# Mutating a minibinder against a colicin immunity protein

Our target was a colicin immunity protein from the Rhizobium/Agrobacterium group.

Target sequence: MSIYGHWEVHVDAEDFFRMKRISITPDAAVEVCRLATERGLLISRIEGGLGDARGFESRLDCIWDGDDPPVDCHRMHQNNFHAATYVREKAGSHNAFVILAVPFDRTG

Starting minibinder: MKRKYKQILLVIFENEKGETVWVKDTFIYDEKKDEFEVLDVESNDKELAKKIFEEIKKDPNGNHEYPEGYKFKGAALLEEKIIEN

Structure prediction before any mutation:
């Protein structure tokens, strides 16, 4: 059951960093995971699913949980690289992603 | 086909004076095992970099002005290259 209304699926990773509560395309999601390290962000959760004009439906077979902050920069890089890999693996069957990213160096 | 990758990650910390401490880590990522191995660590000041990382872990909301006020500035993946067959 989807708890989200109509969502625009964003194609630009930079929209993620400026906005909250958006879904993004698989390619944008990979880019977010890779850019997160540059920004000092730890990817803590990814949910993939099916997005259309009616909204985003999160799928149980596409949930990824990352590390909890604080972590060091090695761990942040490893975590975010694993996150990007996960998105690539799921992109064939899921067309939209929602990502949670938090500062790597402090407890949220 | 699962591969191995060489990755070089640059991390930069900067204080309020604009001075920097950088760390360059070389990893081997083994996609088959999903494991990272650190091959090399370079820095312009390894001792200060180590202190910075330890201070961040001890007090993530603490006074980044002490010691010396270094904060995370940015990071970049300088290289990602397939190295094995």
């Amino acid at each position: 059951m989807s708890i989200y209304g109509h969502w625009e699926v964003h194609v630009d990773a930079e929209d993620f960093f400026r906005m909250k509560r958006i879904s993004i395309t698989p390619d944008a999601a990979v880019e977010v995971c890779r850019l997160a390290t540059e920004r000092g962000l730890l990817i803590s959760r990814i949910e993939g699913g099916l997005g259309d004009a009616r909204g985003f439906e999160s799928r149980l077979d596409c949930i990824w949980d990352g590390d909890d902050p604080p972590v060091d920069c090695h761990r942040m890089h490893q975590n975010n690289f694993h996150a990007a890999t996960y998105v690539r693996e799921k992109a064939g069957s899921h067309n939209a992603f929602v990502i949670l990213a938090v500062p790597f160096d402090r407890t949220g | 086909m699962k591969r191995k990758y060489k990755q070089i990650l640059l991390v930069i910390f900067e204080n309020e004076k604009g001075e920097t401490v950088w760390v360059k880590d070389t990893f081997i990522y083994d996609e088959k095992k999903d494991e990272f191995e650190v091959l090399d660590v370079e820095s312009n000041d390894k001792e200060l970099a180590k202190k910075i990382f330890e201070e961040i872990k001890k007090d993530p909301n603490g006074n980044h002005e002490y010691p010396e006020g270094y904060k995370f500035k940015g990071a970049a993946l300088l290289e990602e290259k397939i190295i094995e067959n």

Every structure and every change in binding here was computed, and none was measured.

## D25N/F27L/L77I/E80R

We began with four binder residues. Asp25 hydrogen-bonded to target His74, Phe27 lay against target His74 and His77, Leu77 also met His77, and Glu80 touched target Phe81 and formed a salt bridge with Arg34.

The predicted effect was negative, so the starting design remained the baseline. No reliable binding arrangement emerged. An arginine facing the target's Arg34 could turn attraction into repulsion, though any of the four mutations might have been responsible.

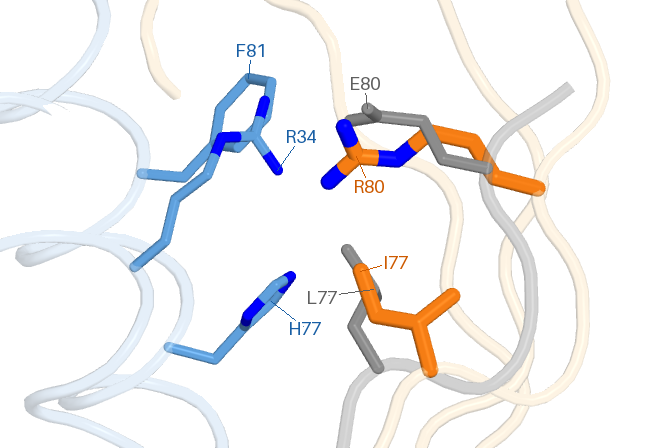
E80R and L77I laid onto the earlier pose near target Arg34, His77 and Phe81, with old side chains gray, new ones orange and target residues blue. Only one of the repeated predictions is pictured each time, with dashes for its possible hydrogen bonds; only those that persist from model to model count as bonds in the text.

## F36W

Next came a single mutation on the binder's third strand, where Phe36 rested against target Gln78.

It was expected to enhance affinity and became the baseline. Trp36 reached target His77 and Phe81 as well as Gln78, so its larger ring probably covered this helical surface better. The binder also shifted: its Asp25 left target His74, its Ile56 and Pro60 engaged that histidine, and its Phe13 met target Cys73.

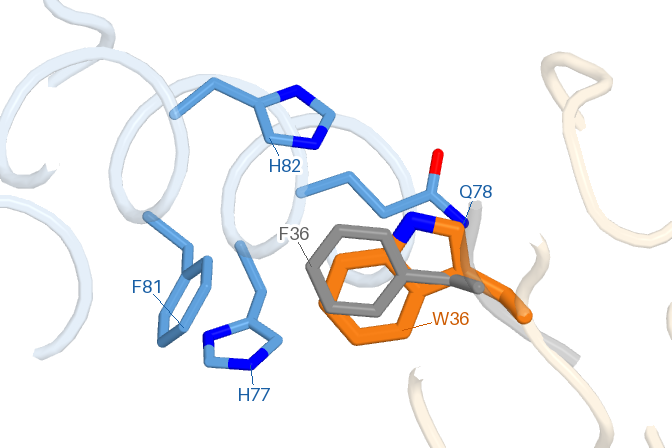
F36W beside target His77, Gln78, Phe81 and His82.

## F13L/V38L/N63A/Y66S

In this step, binder Phe13 had touched target Cys73, and Val38 had no regular partner. In a binder loop, Asn63 hydrogen-bonded to the backbone of target Pro70 and Asp72, while Tyr66 leaned on Asp72 and Cys73.

The set was computed to be highly unfavorable and was dropped. With no dependable complex to inspect, we could only suspect the loss of two rings and a hydrogen-bonding amide.

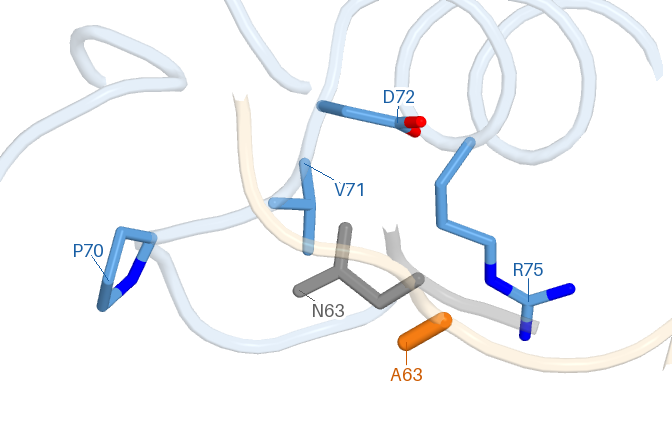
N63A near target Pro70, Val71, Asp72 and Arg75.

## E31Q/I56V/A75K/E80G

Here binder Glu31 had grazed target Thr85, Ile56 had met His74, Ala75 had sat against Thr37, and Glu80 had paired with Arg34.

These mutations were expected to reduce affinity sharply, and the baseline stood. The binder's placement became uncertain. Lysine may have crowded the alanine's spot, while glycine removed a salt bridge and tends to weaken strands.

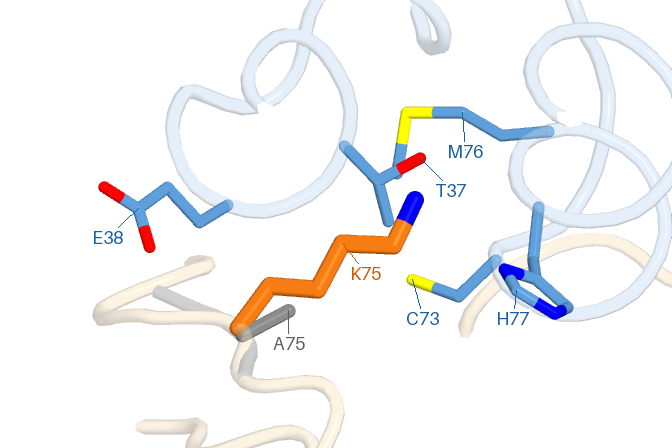
A75K laid onto the earlier pose near target Thr37, Glu38 and His77.

## N63Q/E65P/Y66L/K81I

We returned to the binder loop, where Asn63 bonded to the backbone of target Pro70 and Asp72, and Tyr66 covered Asp72 and Cys73. Binder Glu65 and Lys81 had no lasting partners.

The predicted effect was strongly negative, and nothing was kept. No convincing complex formed. A longer amide and a rigid proline could both have disturbed the loop's fit.

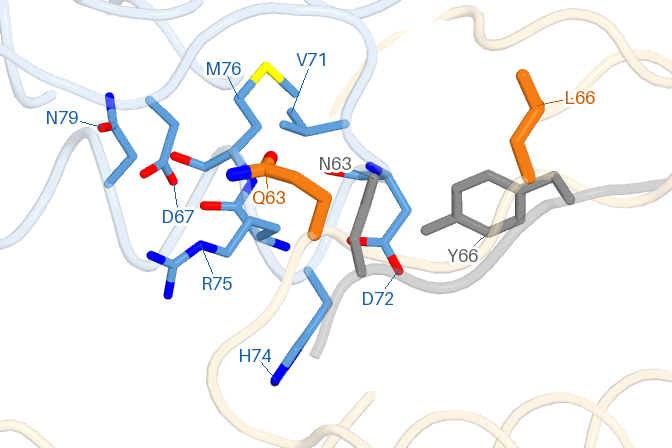
N63Q and Y66L laid onto the earlier pose near target Val71, Asp72 and His74.

## Y29H/H64K/F72L/A75L

Binder Tyr29 had engaged target Phe81 and His82, His64 had a backbone hydrogen bond to Asp72, and Ala75 had touched Thr37. Binder Phe72 had nestled among target Glu38, Gly40, Cys73, Met76 and Phe104.

The combination was predicted to be severely damaging and was set aside. Its docking was unresolved, and with several contact sites altered, the cause was too.

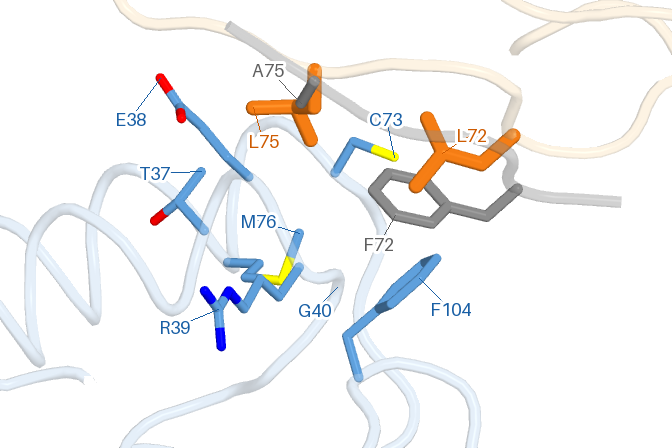
F72L and A75L near target Thr37, Gly40, Met76 and Phe104.

## F72L

Then came F72L alone, replacing the binder ring that lay by target Gly40, Cys73, Met76 and Phe104.

This mutation was computed to be very unfavorable, leaving the baseline unchanged. Again the binder found no reliable position. Leucine is hydrophobic too, so the site probably needed phenylalanine's size and flat shape.

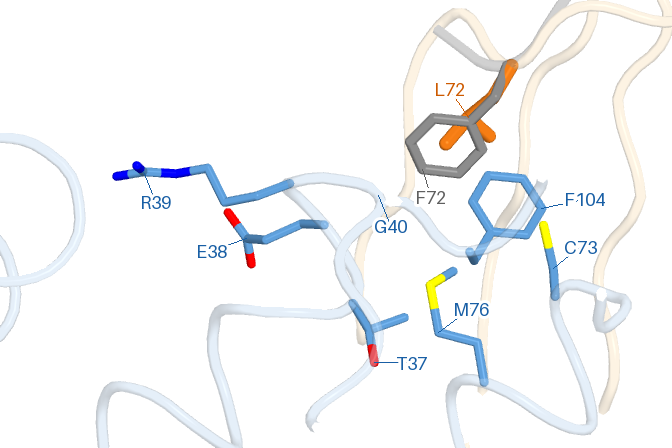
F72L among target Gly40, Cys73, Met76 and Phe104.

## L9K

On the binder's first strand, Leu9 pressed against target His77.

Lysine there was expected to reduce affinity greatly and was not kept. The model gave no trustworthy complex. The likely problem was a charge placed in a sheltered contact, where it would have to shed water.

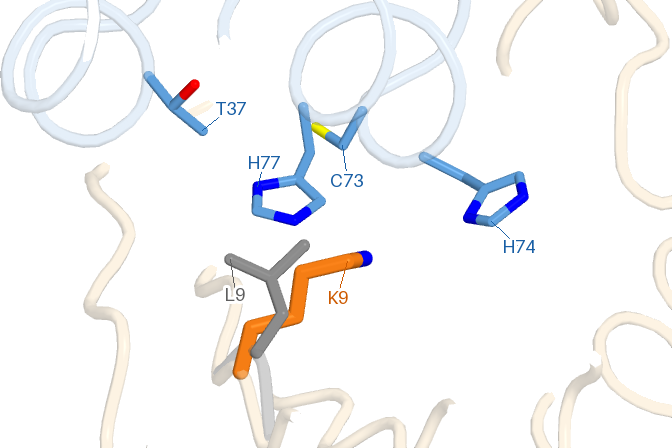
L9K near target Thr37, Cys73, His74 and His77.

## K2R/F27W/D34F/A76H

Before this step, binder Lys2 brushed target Glu89, Phe27 lay on His74, and Asp34 hydrogen-bonded to His82. Binder Ala76 had no consistent contact.

The set was predicted to be advantageous and became the baseline. Binder Arg2 and Trp27 kept the same partners, His76 skimmed target Glu38, and Phe34 had no steady partner. Several hydrogen bonds disappeared, so the contacts did not explain the gain.

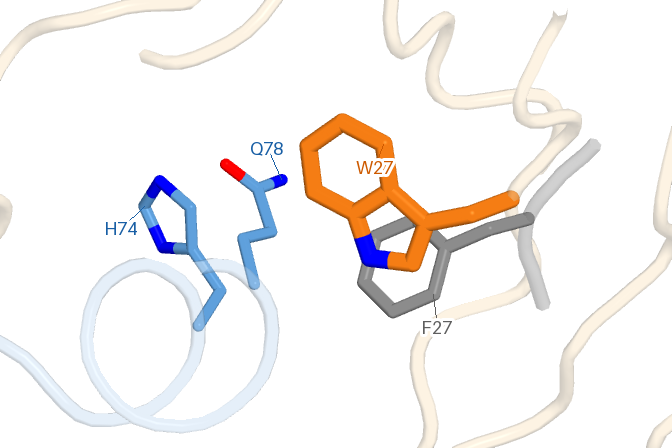
F27W beside target His74 and Gln78.

## Y5F/V11I/A75R/H76F

Now binder Tyr5 touched target Phe81, Val11 met Cys73, Ala75 faced Thr37, and His76 just reached Glu38.

The predicted effect of mutating them was strongly negative, so the baseline held. No clear binding mode remained. Arginine may have been too bulky for the alanine's place, although this step did not isolate it.

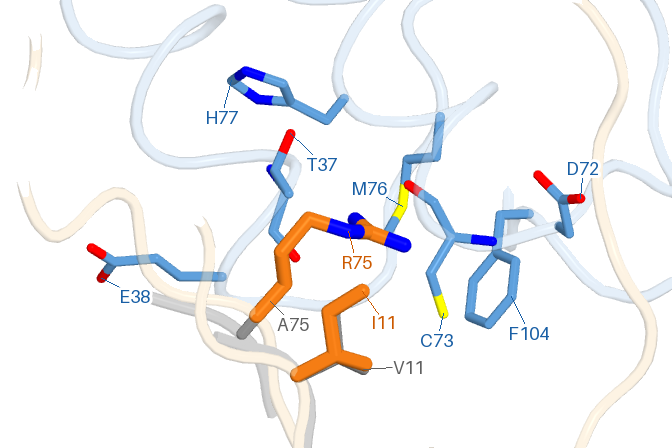
A75R and V11I laid onto the earlier pose near target Thr37, Cys73 and His77.

## L9P/I56T/G74F/A75I

Binder Leu9 had contacted target His77, Ile56 had met His74, Gly74 had grazed Glu38, and Ala75 had rested on Thr37.

These mutations were computed to be highly unfavorable and were discarded. The binder shifted, its Pro9 and Phe74 had no steady partners, its Thr56 met target Asp72, and its Ile75 stayed on Thr37. Proline, which lacks a backbone NH, may have disrupted the first strand.

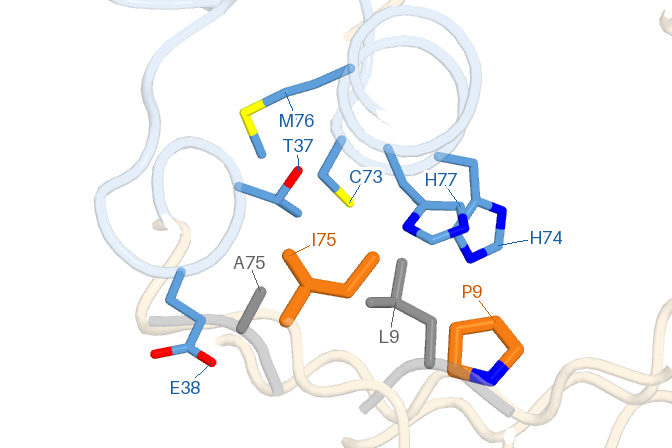
A75I and L9P near target Thr37, Cys73 and His77.

## W27L/Y29L/I56N/F72Y

Binder Trp27 and Ile56 had flanked target His74, Tyr29 had covered Phe81 and His82, and Phe72 had sat by Gly40, Cys73, Met76 and Phe104.

The set was predicted to be very damaging, and the baseline stayed. Binder Tyr72 kept those neighbors and added a hydrogen bond to the backbone of target Thr37. But binder Leu27 left His74, Asn56 scarcely reached it, and Leu29 retained only Phe81. Thinner packing may have outweighed the new bond.

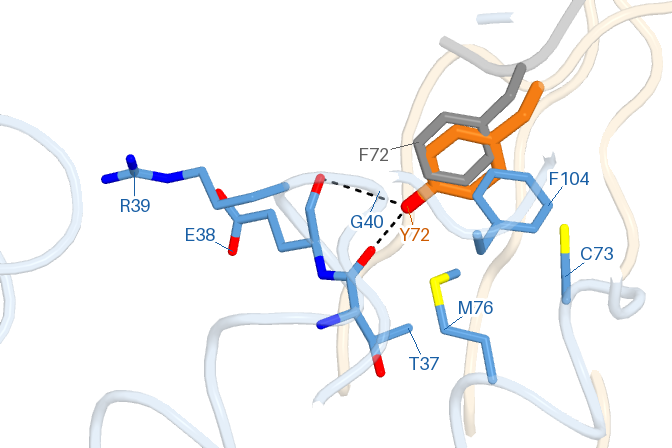
F72Y among target Thr37, Gly40, Met76 and Phe104.

## L10K/I52L/G74N/K81I

Of these binder residues, Leu10, Ile52 and Lys81 had no steady target contact, and Gly74 only brushed target Glu38.

Together the mutations were expected to enhance affinity, and they were carried forward. Their own contacts stayed the same. Elsewhere, binder Met1 and Tyr29 gained hydrogen bonds to target Arg88 and Thr85, and binder Asp25 returned to His74. The benefit was probably indirect.

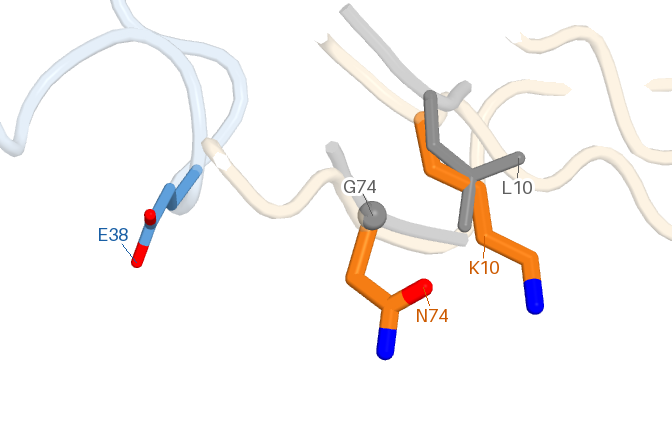
G74N and L10K, with target Glu38.

## H64L

Binder His64, in a loop, hydrogen-bonded through its backbone to target Asp72.

Leucine was computed to be unfavorable and was not adopted. It kept that bond and added contacts with target Asp72 and His74, but neighboring binder Asn63 lost its hold on Asp72, and Pro60 its bond to Gln78. The extra packing apparently did not compensate for a disturbed loop.

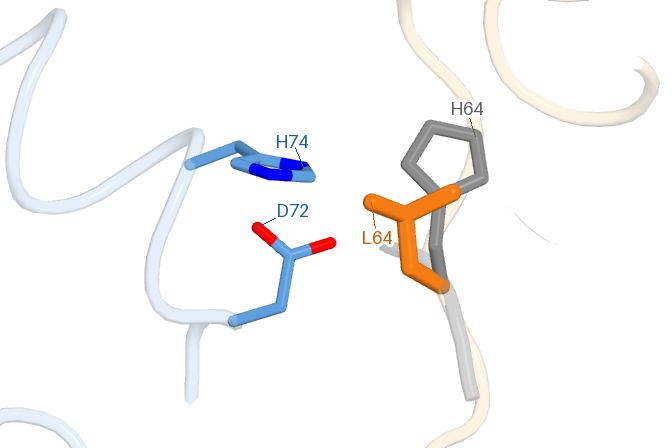
H64L beside target Asp72 and His74.

## R2E/G62A/F72Y/H76F

In this baseline, binder Arg2 formed a salt bridge with target Glu89, Gly62 and His76 lightly touched Asp72 and Glu38 respectively, and Phe72 met Gly40, Cys73 and Phe104.

The predicted effect was strongly negative, and the set was dropped. The binder shifted, and its Glu2 and Ala62 had no lasting contacts, though its Phe76 lay on target Glu38 and its Tyr72 again bonded to Thr37. Reversing the charge opposite Glu89 plausibly contributed.

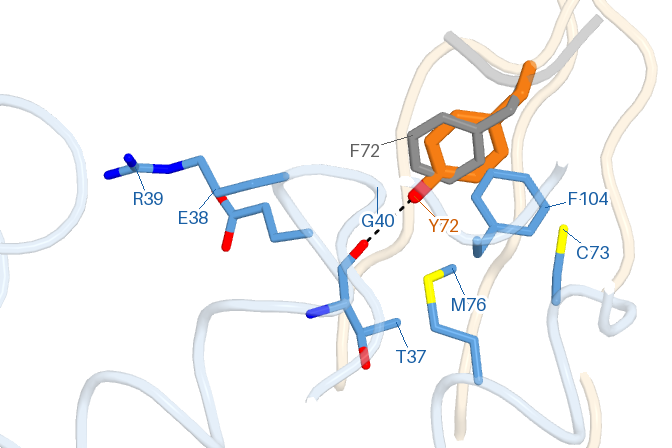
F72Y near target Thr37, Gly40, Cys73 and Phe104.

## W36T

By now binder Trp36 spanned target His77, Gln78, Phe81 and His82, and hydrogen-bonded to His82.

Threonine was predicted to be severely damaging, so tryptophan stayed. Thr36 hardly reached target Gln78, the pose changed, and binder Leu9 left target His77. The large ring had probably anchored the binder on this helix.

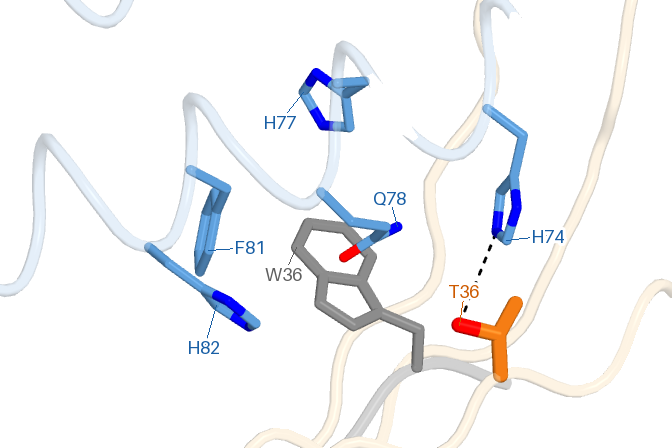
W36T near target His77, Gln78, Phe81 and His82.

## V11D/E31P/F34A/N61L

Binder Val11 had touched target Cys73, Glu31 had bonded to Thr85 and paired with Arg88, Phe34 had come to rest on His82 and Thr85, and Asn61 had skimmed Arg75 and Gln78.

The mutations were expected to reduce affinity markedly and were not kept. No credible complex resulted. A charge against target Cys73, a lost salt bridge and a missing ring were all possible causes.

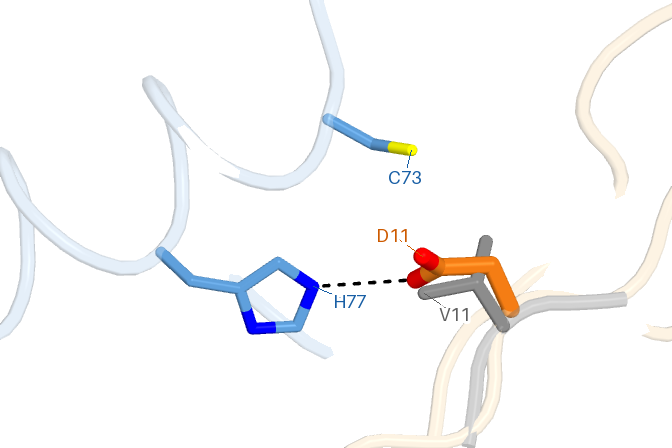
V11D near target Cys73 and His77.

## What the predictions favor

The best design combined F36W, K2R/F27W/D34F/A76H and L10K/I52L/G74N/K81I. Its modelled interface was confident, and its predicted binding was far better than the starting design's.

Final sequence: MRRKYKQILKVIFENEKGETVWVKDTWIYDEKKFEWEVLDVESNDKELAKKLFEEIKKDPNGNHEYPEGYKFKNAHLLEEIIIEN

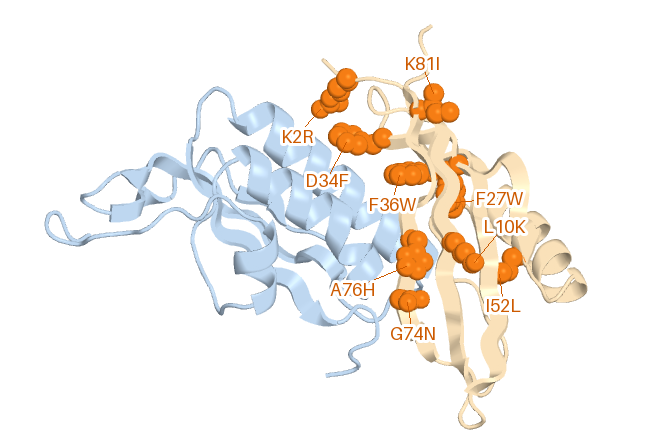
The final complex, with the target pale blue, the binder pale orange and side chains that differ from the start as orange spheres.

The single mutations gave the firmest lessons. The predictions favored tryptophan at binder position 36, spread across target His77, Gln78, Phe81 and His82, over phenylalanine or threonine. They preferred phenylalanine to leucine at binder position 72, by target Gly40, Cys73 and Phe104, and leucine to lysine at position 9, against target His77. In the binder loop by target Asp72, they preferred His64 to leucine.

Combined mutations offered softer guidance. The favored design had nonpolar Val11 and Phe13 on target Cys73, Trp27 and Ile56 on His74, Tyr29 and Phe34 on His82, a small Ala75 against Thr37, and Asn63 bonded to the backbone of Asp72. Binder Arg2, Glu31 and Glu80 complemented the charges of target Glu89, Arg88 and Arg34. On these predictions, it is best to avoid shrinking the aromatic anchors, putting charges into nonpolar contacts, enlarging binder position 75 or breaking those salt bridges.